Nanobody edits against a caspase-1-like protein from Osmeridae

The site on this caspase-1-like protein from Osmeridae, the smelts, is a largely helical surface where acidic and uncharged polar side chains mingle with aromatic and aliphatic ones. The chemical problem is to cover the nonpolar parts while finding partners for the polar groups that lose their water. The binder is a 120-residue nanobody, numbered sequentially along its chain, as is the target. All structures and outcomes here are computational predictions, judged at the interface, and none is measured.

Target: MAASELKGVRTQFVERVSKAVMDQLLDYLEDERVLITAEVEEIKEEHRQRAEKARHIIDAVLRKGDAACDKFLTSFQTIDGTLYNELQLRPRPV

Starting design: QVQLQESGGGLVQAGGSLRLSCAASGSGLTIRAMGWYRQAPGKEREQVAGILTPRFKVYADSVKGRFTISRDNDTVYLQMNSLKPEDTAVYYCAALFRDESRGGTLVLYWGQGTQVTVSS

Folding the sequences together gives this model.
């Protein structure tokens, strides 16, 4: 399930994600109504340290259930496919 | 079974254009996102562009303003304009989907790649 997949990469996401990627994720998650504007503003204003911001984003998404986690994972892959691939199993040729 | 078939690569002079295309197919396939990666000799594979929805596209900084990604159903395109020798690489199509044969896990699959060579 998407939530389990997201939990599996949580530590590496927190350690590696850039602020720029997090800003793009927040924009997408707000646009898709996974996070409301107040949540996004709180994360940006109250968690300025990179790793702490990353924790609050991923944990907020995890609390919202499997559909939210699915949107997170698909947008993460699109926004930073290089990091996403480093956190997943090796890409498979078809 | 997932199949990705790339086309449109080749040799082009600097300043020229190429259009890459890639069709994805497979029984029960639900594609969540598509994209393009490239790998130059001696370098790591890097993301060039991705498309999640018609309004949500991303590009590497090195190609912004020159490359355009688009998607029609299960086919993704990369229009490459103002090509530079630095764009020389093998370009790989990628598709992200929930693979029912793997318990519905979110999986990124790749094509075999198409060579793009930009001569100065």
């Amino acid at each position: 399930m998407a939530a389990s997949e997201l939990k599996g990469v949580r530590t590496q996401f927190v350690e590696r994600v850039s602020k720029a990627v997090m800003d793009q994720l927040l924009d997408y998650l707000e646009d898709e109504r996974v996070l409301i504007t107040a949540e996004v503003e709180e994360i940006k204003e109250e968690h300025r340290q990179r790793a702490e911001k990353a924790r609050h984003i991923i944990d907020a998404v995890l609390r919202k259930g499997d559909a939210a986690c699915d949107k997170f994972l698909t947008s993460f892959q699109t926004i930073d496919g290089t990091l996403y691939n480093e956190l997943q199993l090796r890409p498979r040729p078809v | 079974q997932v199949q990705l078939q790339e086309s449109g690569g080749g040799l082009v002079q600097a300043g020229g254009s190429l259009r890459l295309s890639c069709a994805a197919s497979g029984s029960g396939l639900t594609i969540r996102a598509m994209g393009w990666y490239r790998q130059a000799p001696g370098k790591e594979r890097e993301q060039v562009a991705g498309i999640l929805t018609p309004r949500f596209k991303v590009y590497a900084d090195s190609v912004k303003g020159r490359f355009t990604i688009s998607r029609d159903n299960d086919t993704v395109y990369l229009q490459m304009n103002s090509l530079k020798p630095e764009d020389t690489a093998v370009y790989y199509c990628a598709a992200l989907f929930r693979d029912e044969s793997r318990g519905g896990t979110l999986v990124l699959y790749w094509g075999q790649g198409t060579q793009v060579t930009v001569s100065s």

Every edit is to the binder, and each variant is built on and compared with the best design so far.

The binder is first altered by V58I in CDR2 and Y109R in CDR3, and its predicted grip stays about as it was. Isoleucine keeps valine's contact with target I79 but loses T78, while arginine gives up the tyrosine's contacts with target R92 and V94. Those contacts may be dispensable, though the paired edits could mask each other. The starting design is retained.

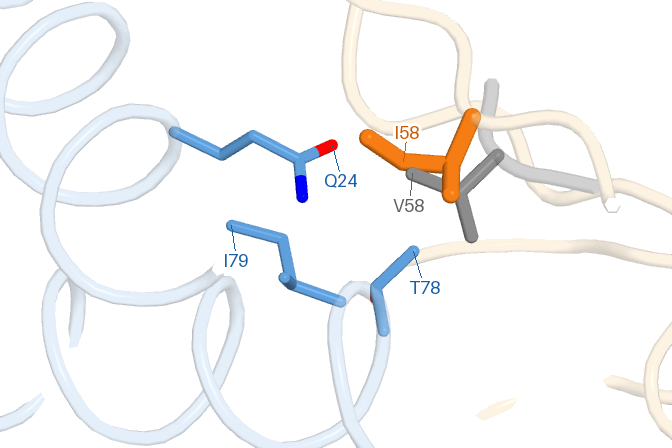
V58I near target Q24, T78 and I79, with the old side chain gray, the new one orange and target residues blue. Only one of the repeated predictions is pictured each time, with dashes for its possible hydrogen bonds; the description keeps to bonds found in a majority of the models.

Adding A33T in CDR1 and L108F in CDR3 should make binding tighter. Alanine hardly reaches the target, whereas threonine rests against target T74 and hydrogen bonds to Q77. Phenylalanine trades leucine's contact with target Q77 for N85, P91 and a backbone hydrogen bond with R92. Elsewhere, binder Y37 loses its bond to target Q77, and binder E44 no longer sits near the like charge of target E86. Either edit could account for the gain, and both are carried forward.

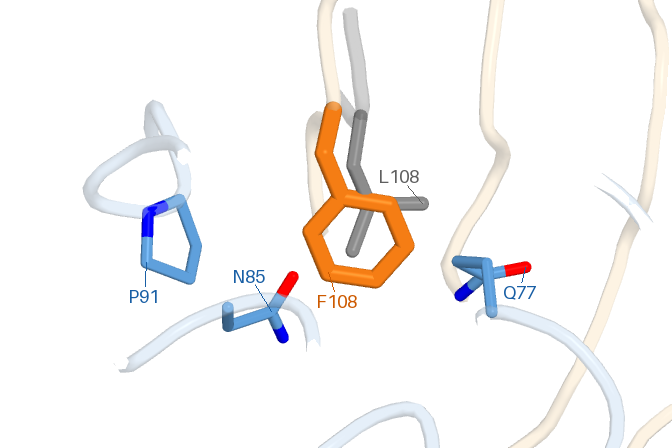
L108F with target Q77, N85 and P91.

With L52E and V58D in CDR2, the target is predicted to be engaged far worse, and no reliable binding arrangement emerges. The leucine had lain against target Y28, T74, S75 and T78, and the valine against T78 and I79. Burying carboxylates on this uncharged patch would probably cost hydration with little in return. The edits are dropped.

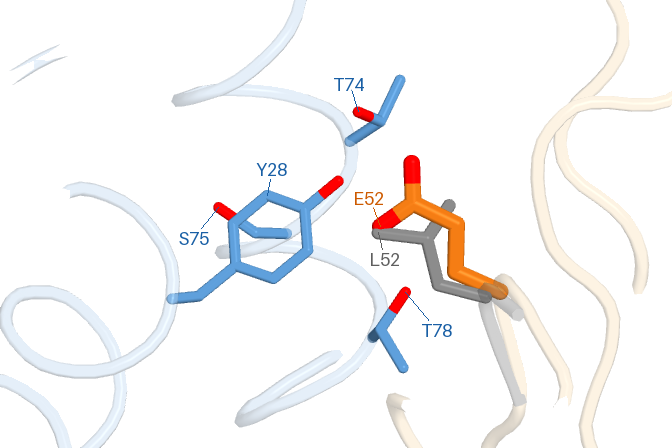
L52E, laid onto the earlier design's pose, with target Y28, T74, S75 and T78.

Together, R32Q in CDR1 and L52S push predicted binding sharply downward. Neutral glutamine cannot keep arginine's salt bridge to target D70, and serine only grazes Y28 and T78 on the patch that leucine covered. Binder L106 also loses its backbone hydrogen bond to target E5. Lost charge pairing and lost nonpolar cover may both contribute, and neither edit is kept.

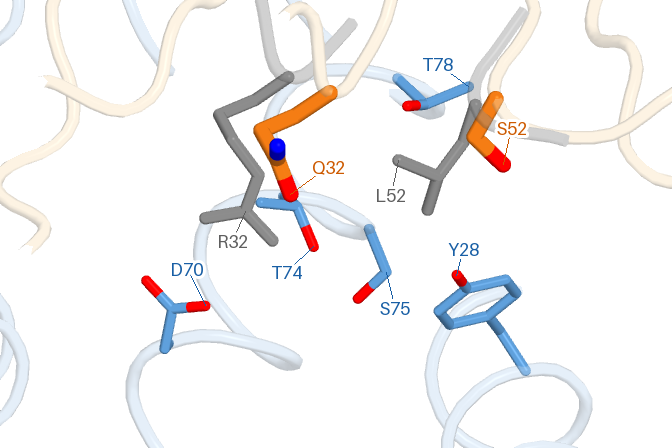
L52S and R32Q with target Y28, D70, T74, S75 and T78.

CDR1 is next altered by T30S and T33A, and the modelled grip loosens. Position 30 makes no lasting contact as either residue, but alanine at 33 gives up the contact with target T74 and the hydrogen bond to Q77. Binder F108 also slips from target P91 and R92. T33A is the likelier cause, although it is not isolated. The pair is set aside.

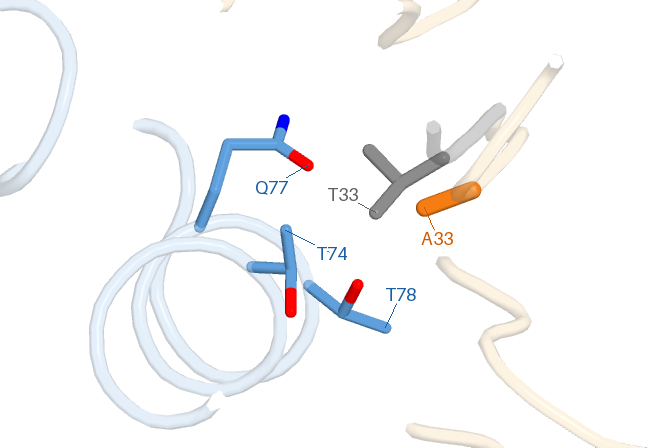
T33A with target T74, Q77 and T78.

Introducing R32L with T33A should make binding weaker. Leucine has no charge to offer target D70 and only brushes T74, alanine again forfeits the bond to Q77, and the backbone of binder L106 lets go of target E5. Two setbacks sharing T33A suggest that the threonine is useful, and it stays, along with binder R32.

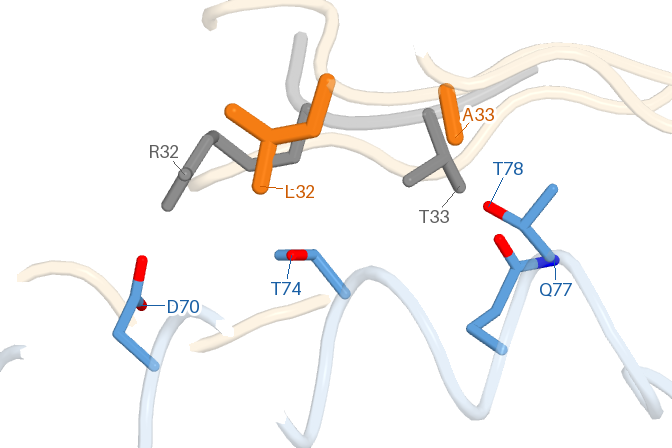
T33A and R32L with target D70, T74, Q77 and T78.

With T105F and L106I in CDR3, the computed engagement is far poorer. Position 105 stays at the fringe, where phenylalanine skims target M1 and E5. Isoleucine loses leucine's backbone bond to target E5 and its close fit against L73. Since the two residues are isomers, shape may matter here, with branching next to the backbone fitting badly, but the phenylalanine could share the blame. Both edits are discarded.

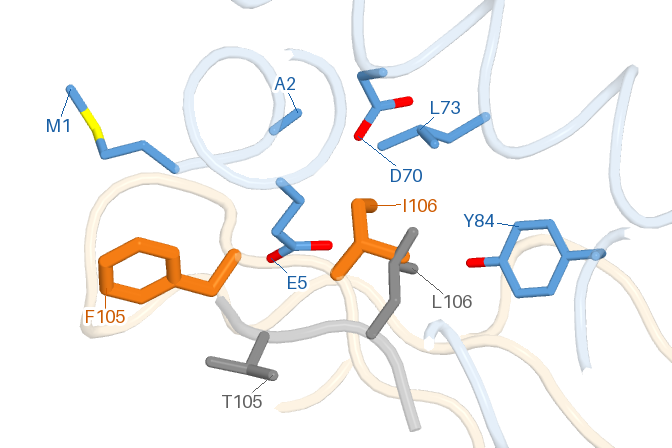
L106I and T105F with target M1, A2, E5, D70, L73 and Y84.

Combining G50S in CDR2 with L96G in CDR3 pushes predicted binding upward. Serine settles against target T78, which glycine scarcely reached, while glycine at 96 surrenders leucine's packing with target Q77 and Y84. Binder R32 gains a hydrogen bond to target T74, and binder T33 gains one to T78. Removing bulk may let the loops seat differently, though the serine could equally be responsible. This becomes the best design so far.

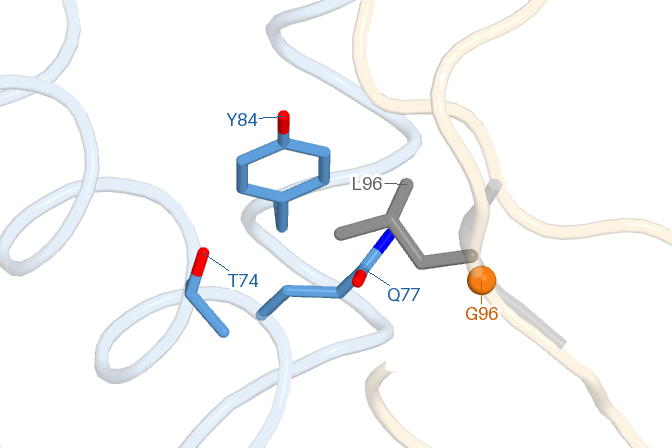
L96G with target T74, Q77 and Y84.

The binder is altered by L106S alone, and its predicted grip is greatly loosened. In the best design so far, this leucine lies among target L73, T74, Q77 and Y84 while its backbone hydrogen bonds to E5 and Y84. Serine still bonds to both of those partners but keeps only the packing against Y84. Polar bonds apparently cannot replace the lost nonpolar bulk, so leucine stays.

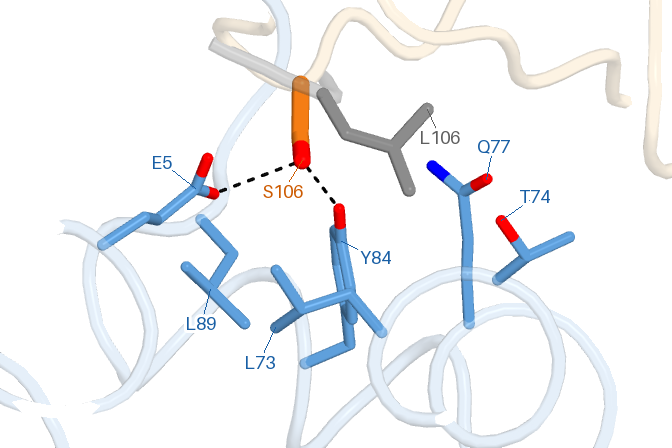
L106S with target E5, L73, T74, Q77, Y84 and L89.

Putting in L106A instead should also make binding weaker. Alanine touches target Y84 but loses L73, T74, Q77 and the backbone hydrogen bonds, consistent with a side chain too short for the space. The contacts do not explain why it suffers less than serine. Leucine is again retained.

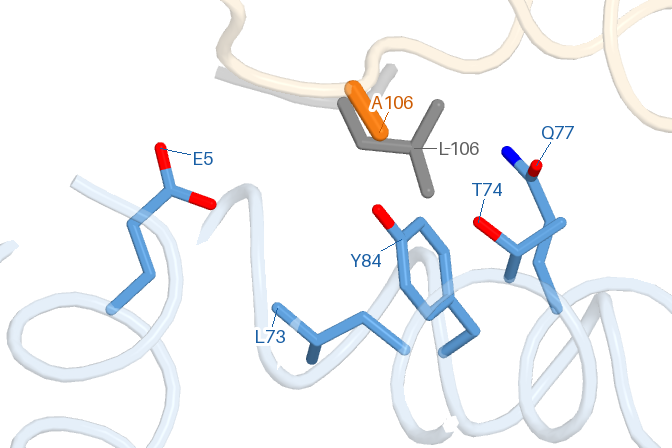
L106A with target E5, L73, T74, Q77 and Y84.

With T105S in place, the target is predicted to be engaged about as well as before. Threonine has only glancing contact with target E5 and Q88, and serine with E5, so the missing methyl group seems to matter little. The edit is not adopted.

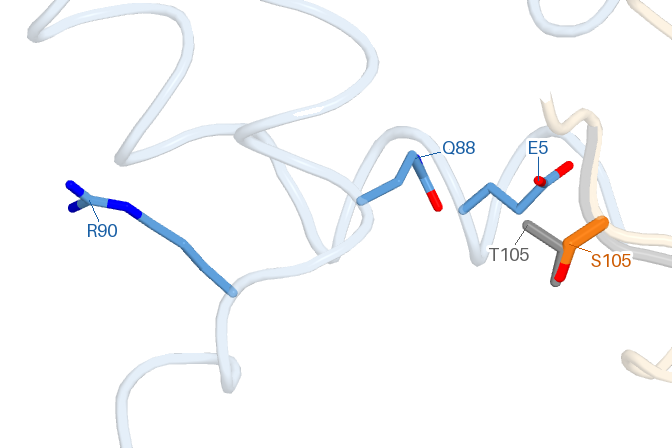
T105S with target E5, Q88 and R90.

On its own, V58I pushes predicted binding steeply downward. Isoleucine adds target T78 to valine's contact with I79, but the binder shifts, and its T33 loses the hydrogen bond to T78 and its packing against Q77 and T78. The same edit, paired with Y109R, made little difference in the starting design, so room for the extra carbon probably depends on the surrounding residues. Valine stays.

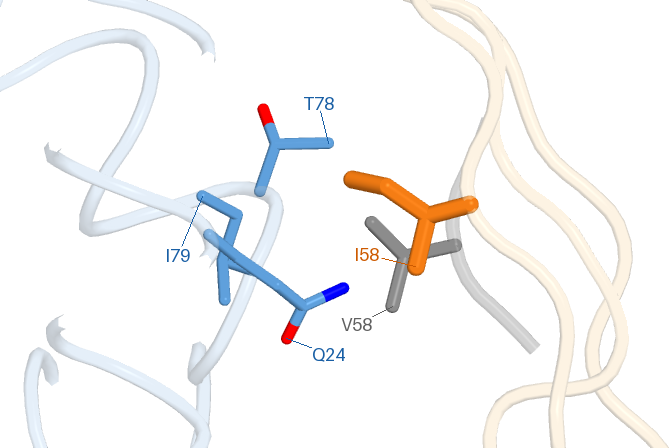
V58I with target Q24, T78 and I79.

The binder is then altered by V58Y and G96I, and its computed grip is much loosened. Tyrosine meets target I79 just as valine does, and isoleucine presses on target Q77, which glycine hardly reaches. Meanwhile binder T33 loses target Q77, and binder L106 loses T74 and its backbone bond to E5. Added bulk at either position may displace these neighbours, and the variant is dropped.

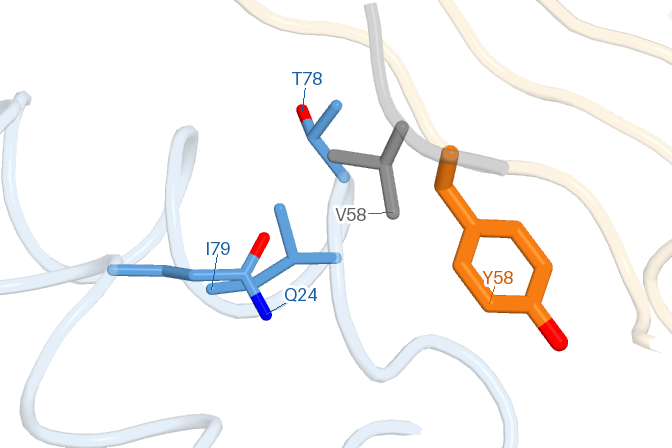
V58Y with target Q24, T78 and I79.

Adding F108L, which restores the starting residue, should make binding tighter. At this stage phenylalanine and leucine touch the same target residues, Q77, G81 and N85. The difference lies nearby, where binder V107 gains a backbone hydrogen bond to target Q77 and framework W110 comes against target N85. The smaller side chain plausibly lets this stretch settle closer. The edit is carried forward, a reminder that one half of a successful pair can be worth undoing later.

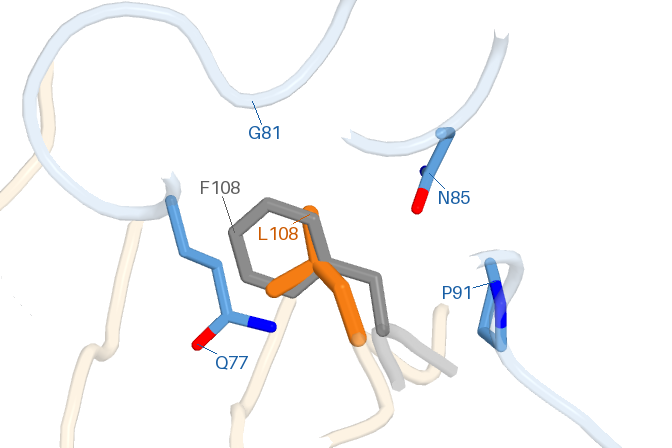
F108L with target Q77, G81, N85 and P91.

With F97L and L106K in CDR3, predicted engagement is far worse, and the binder finds no dependable placement. Binder F97 has no persistent target contact, though it might support the loop. Lysine brings a charge to the space that leucine fills beside target L73 and Y84, which is the more evident liability. Neither edit is kept.

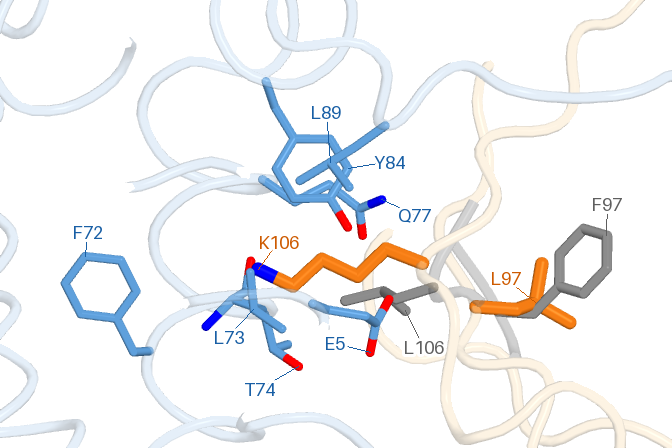
L106K and F97L, laid onto the earlier design's pose, with target E5, F72, L73, T74, Q77, Y84 and L89.

The CDR3 pair R98H and L106R pushes modelled binding far downward. Histidine, shorter and mostly neutral, loses arginine's salt bridges to target E5 and D70. Arginine at 106 retains only the packing against target Y84, and binder V107, L108 and W110 all lose contacts. A positive charge moved along the loop does not appear to do the same job, and the pair is rejected.

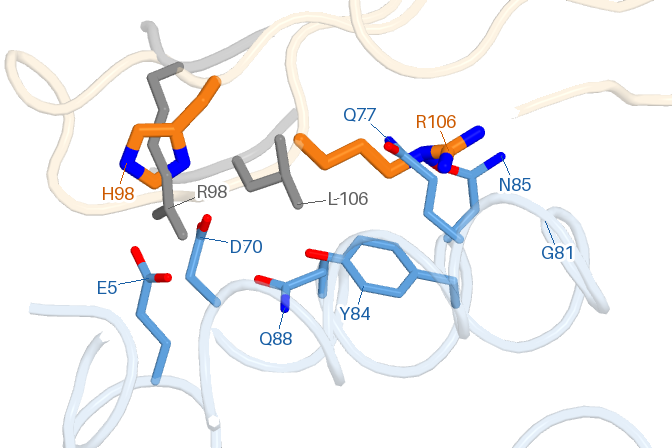
L106R and R98H with target E5, D70, Q77, G81, Y84, N85 and Q88.

The binder is altered by L52R and L108I, and its predicted grip weakens greatly, leaving no trustworthy model of the complex. Arginine puts a long, charged chain where leucine meets target Y28 and T74, and isoleucine changes the branching against target Q77, G81 and N85. The result fits a preference for nonpolar character at 52 without isolating it. Both leucines stay.

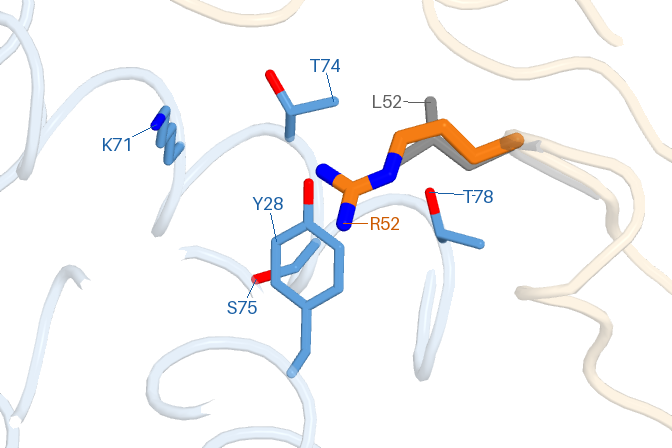
L52R, laid onto the earlier design's pose, with target Y28, K71, T74, S75 and T78.

Adding I51L in CDR2 and R98Y should make binding much weaker, and the complex is again too uncertain to read. Binder I51 is only in marginal contact with target T78, whereas R98 pairs with target E5 and D70, which a neutral tyrosine cannot do. The lost charge is the likelier cause, and the edits are dropped.

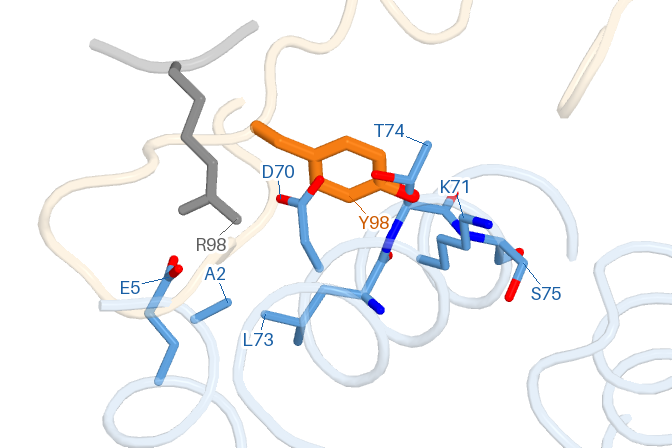
R98Y, laid onto the earlier design's pose, with target A2, E5, D70, K71, L73, T74 and S75.

With T33G and R98Y in place, the target is predicted to be engaged far worse, with no convincing binding position. Glycine removes the side chain that touches and hydrogen bonds to target T78, and tyrosine again removes the charge facing E5 and D70. Every variant lacking binder R98 fares badly, though each carries a second edit. This one is also discarded.

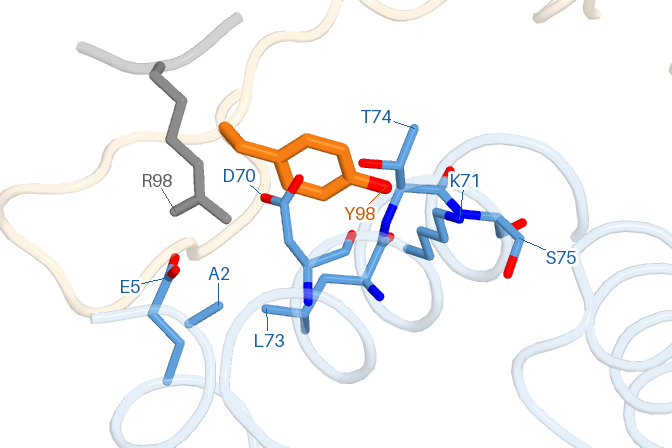
R98Y, laid onto the earlier design's pose, with target A2, E5, D70, K71, L73, T74 and S75.

The best design overall is the one produced by F108L. It differs from the start by A33T, G50S and L96G, has a confidently modelled interface, and is predicted to bind far better.

Final design: QVQLQESGGGLVQAGGSLRLSCAASGSGLTIRTMGWYRQAPGKEREQVASILTPRFKVYADSVKGRFTISRDNDTVYLQMNSLKPEDTAVYYCAAGFRDESRGGTLVLYWGQGTQVTVSS

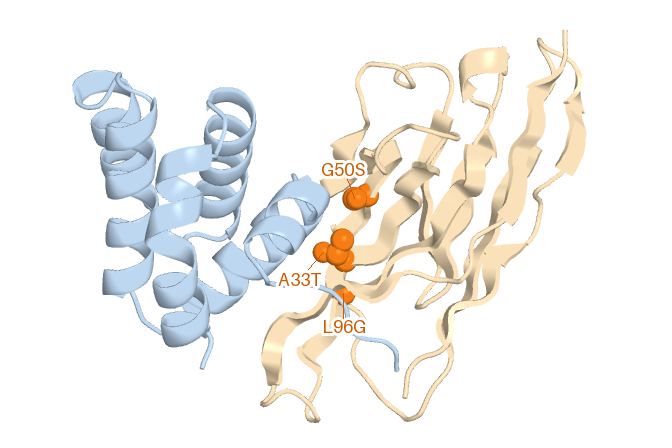
The whole final complex, with the target pale blue, the binder pale orange and the side chains that differ from the start as orange spheres.

For this target, the predictions favor positive charge facing its E5 and D70, supplied by binder R98 and R32. They favor leucine at binder 106, filling the space among target L73, T74, Q77 and Y84 while its backbone bonds to E5 and Y84. Leucine is also preferred to phenylalanine at 108 in the final setting, with binder V107 and W110 completing the contacts along target Q77 and N85. The target patch from Y28 to its neighbours T78 and I79 suits the nonpolar cover of binder L52, F56 and V58. Small polar residues at binder 33 and 50 suit target T78, whose backbone also bonds to framework Q47, and they are accompanied by glycine at 96, although the separate contributions are unresolved.

The predictions argue against shrinking binder 106 and against enlarging 58 in the final setting. With less certainty, because those edits come in pairs, they also discourage charge at 52, 58 or 106, a small polar residue at 52, and the loss of either arginine facing the target's acids.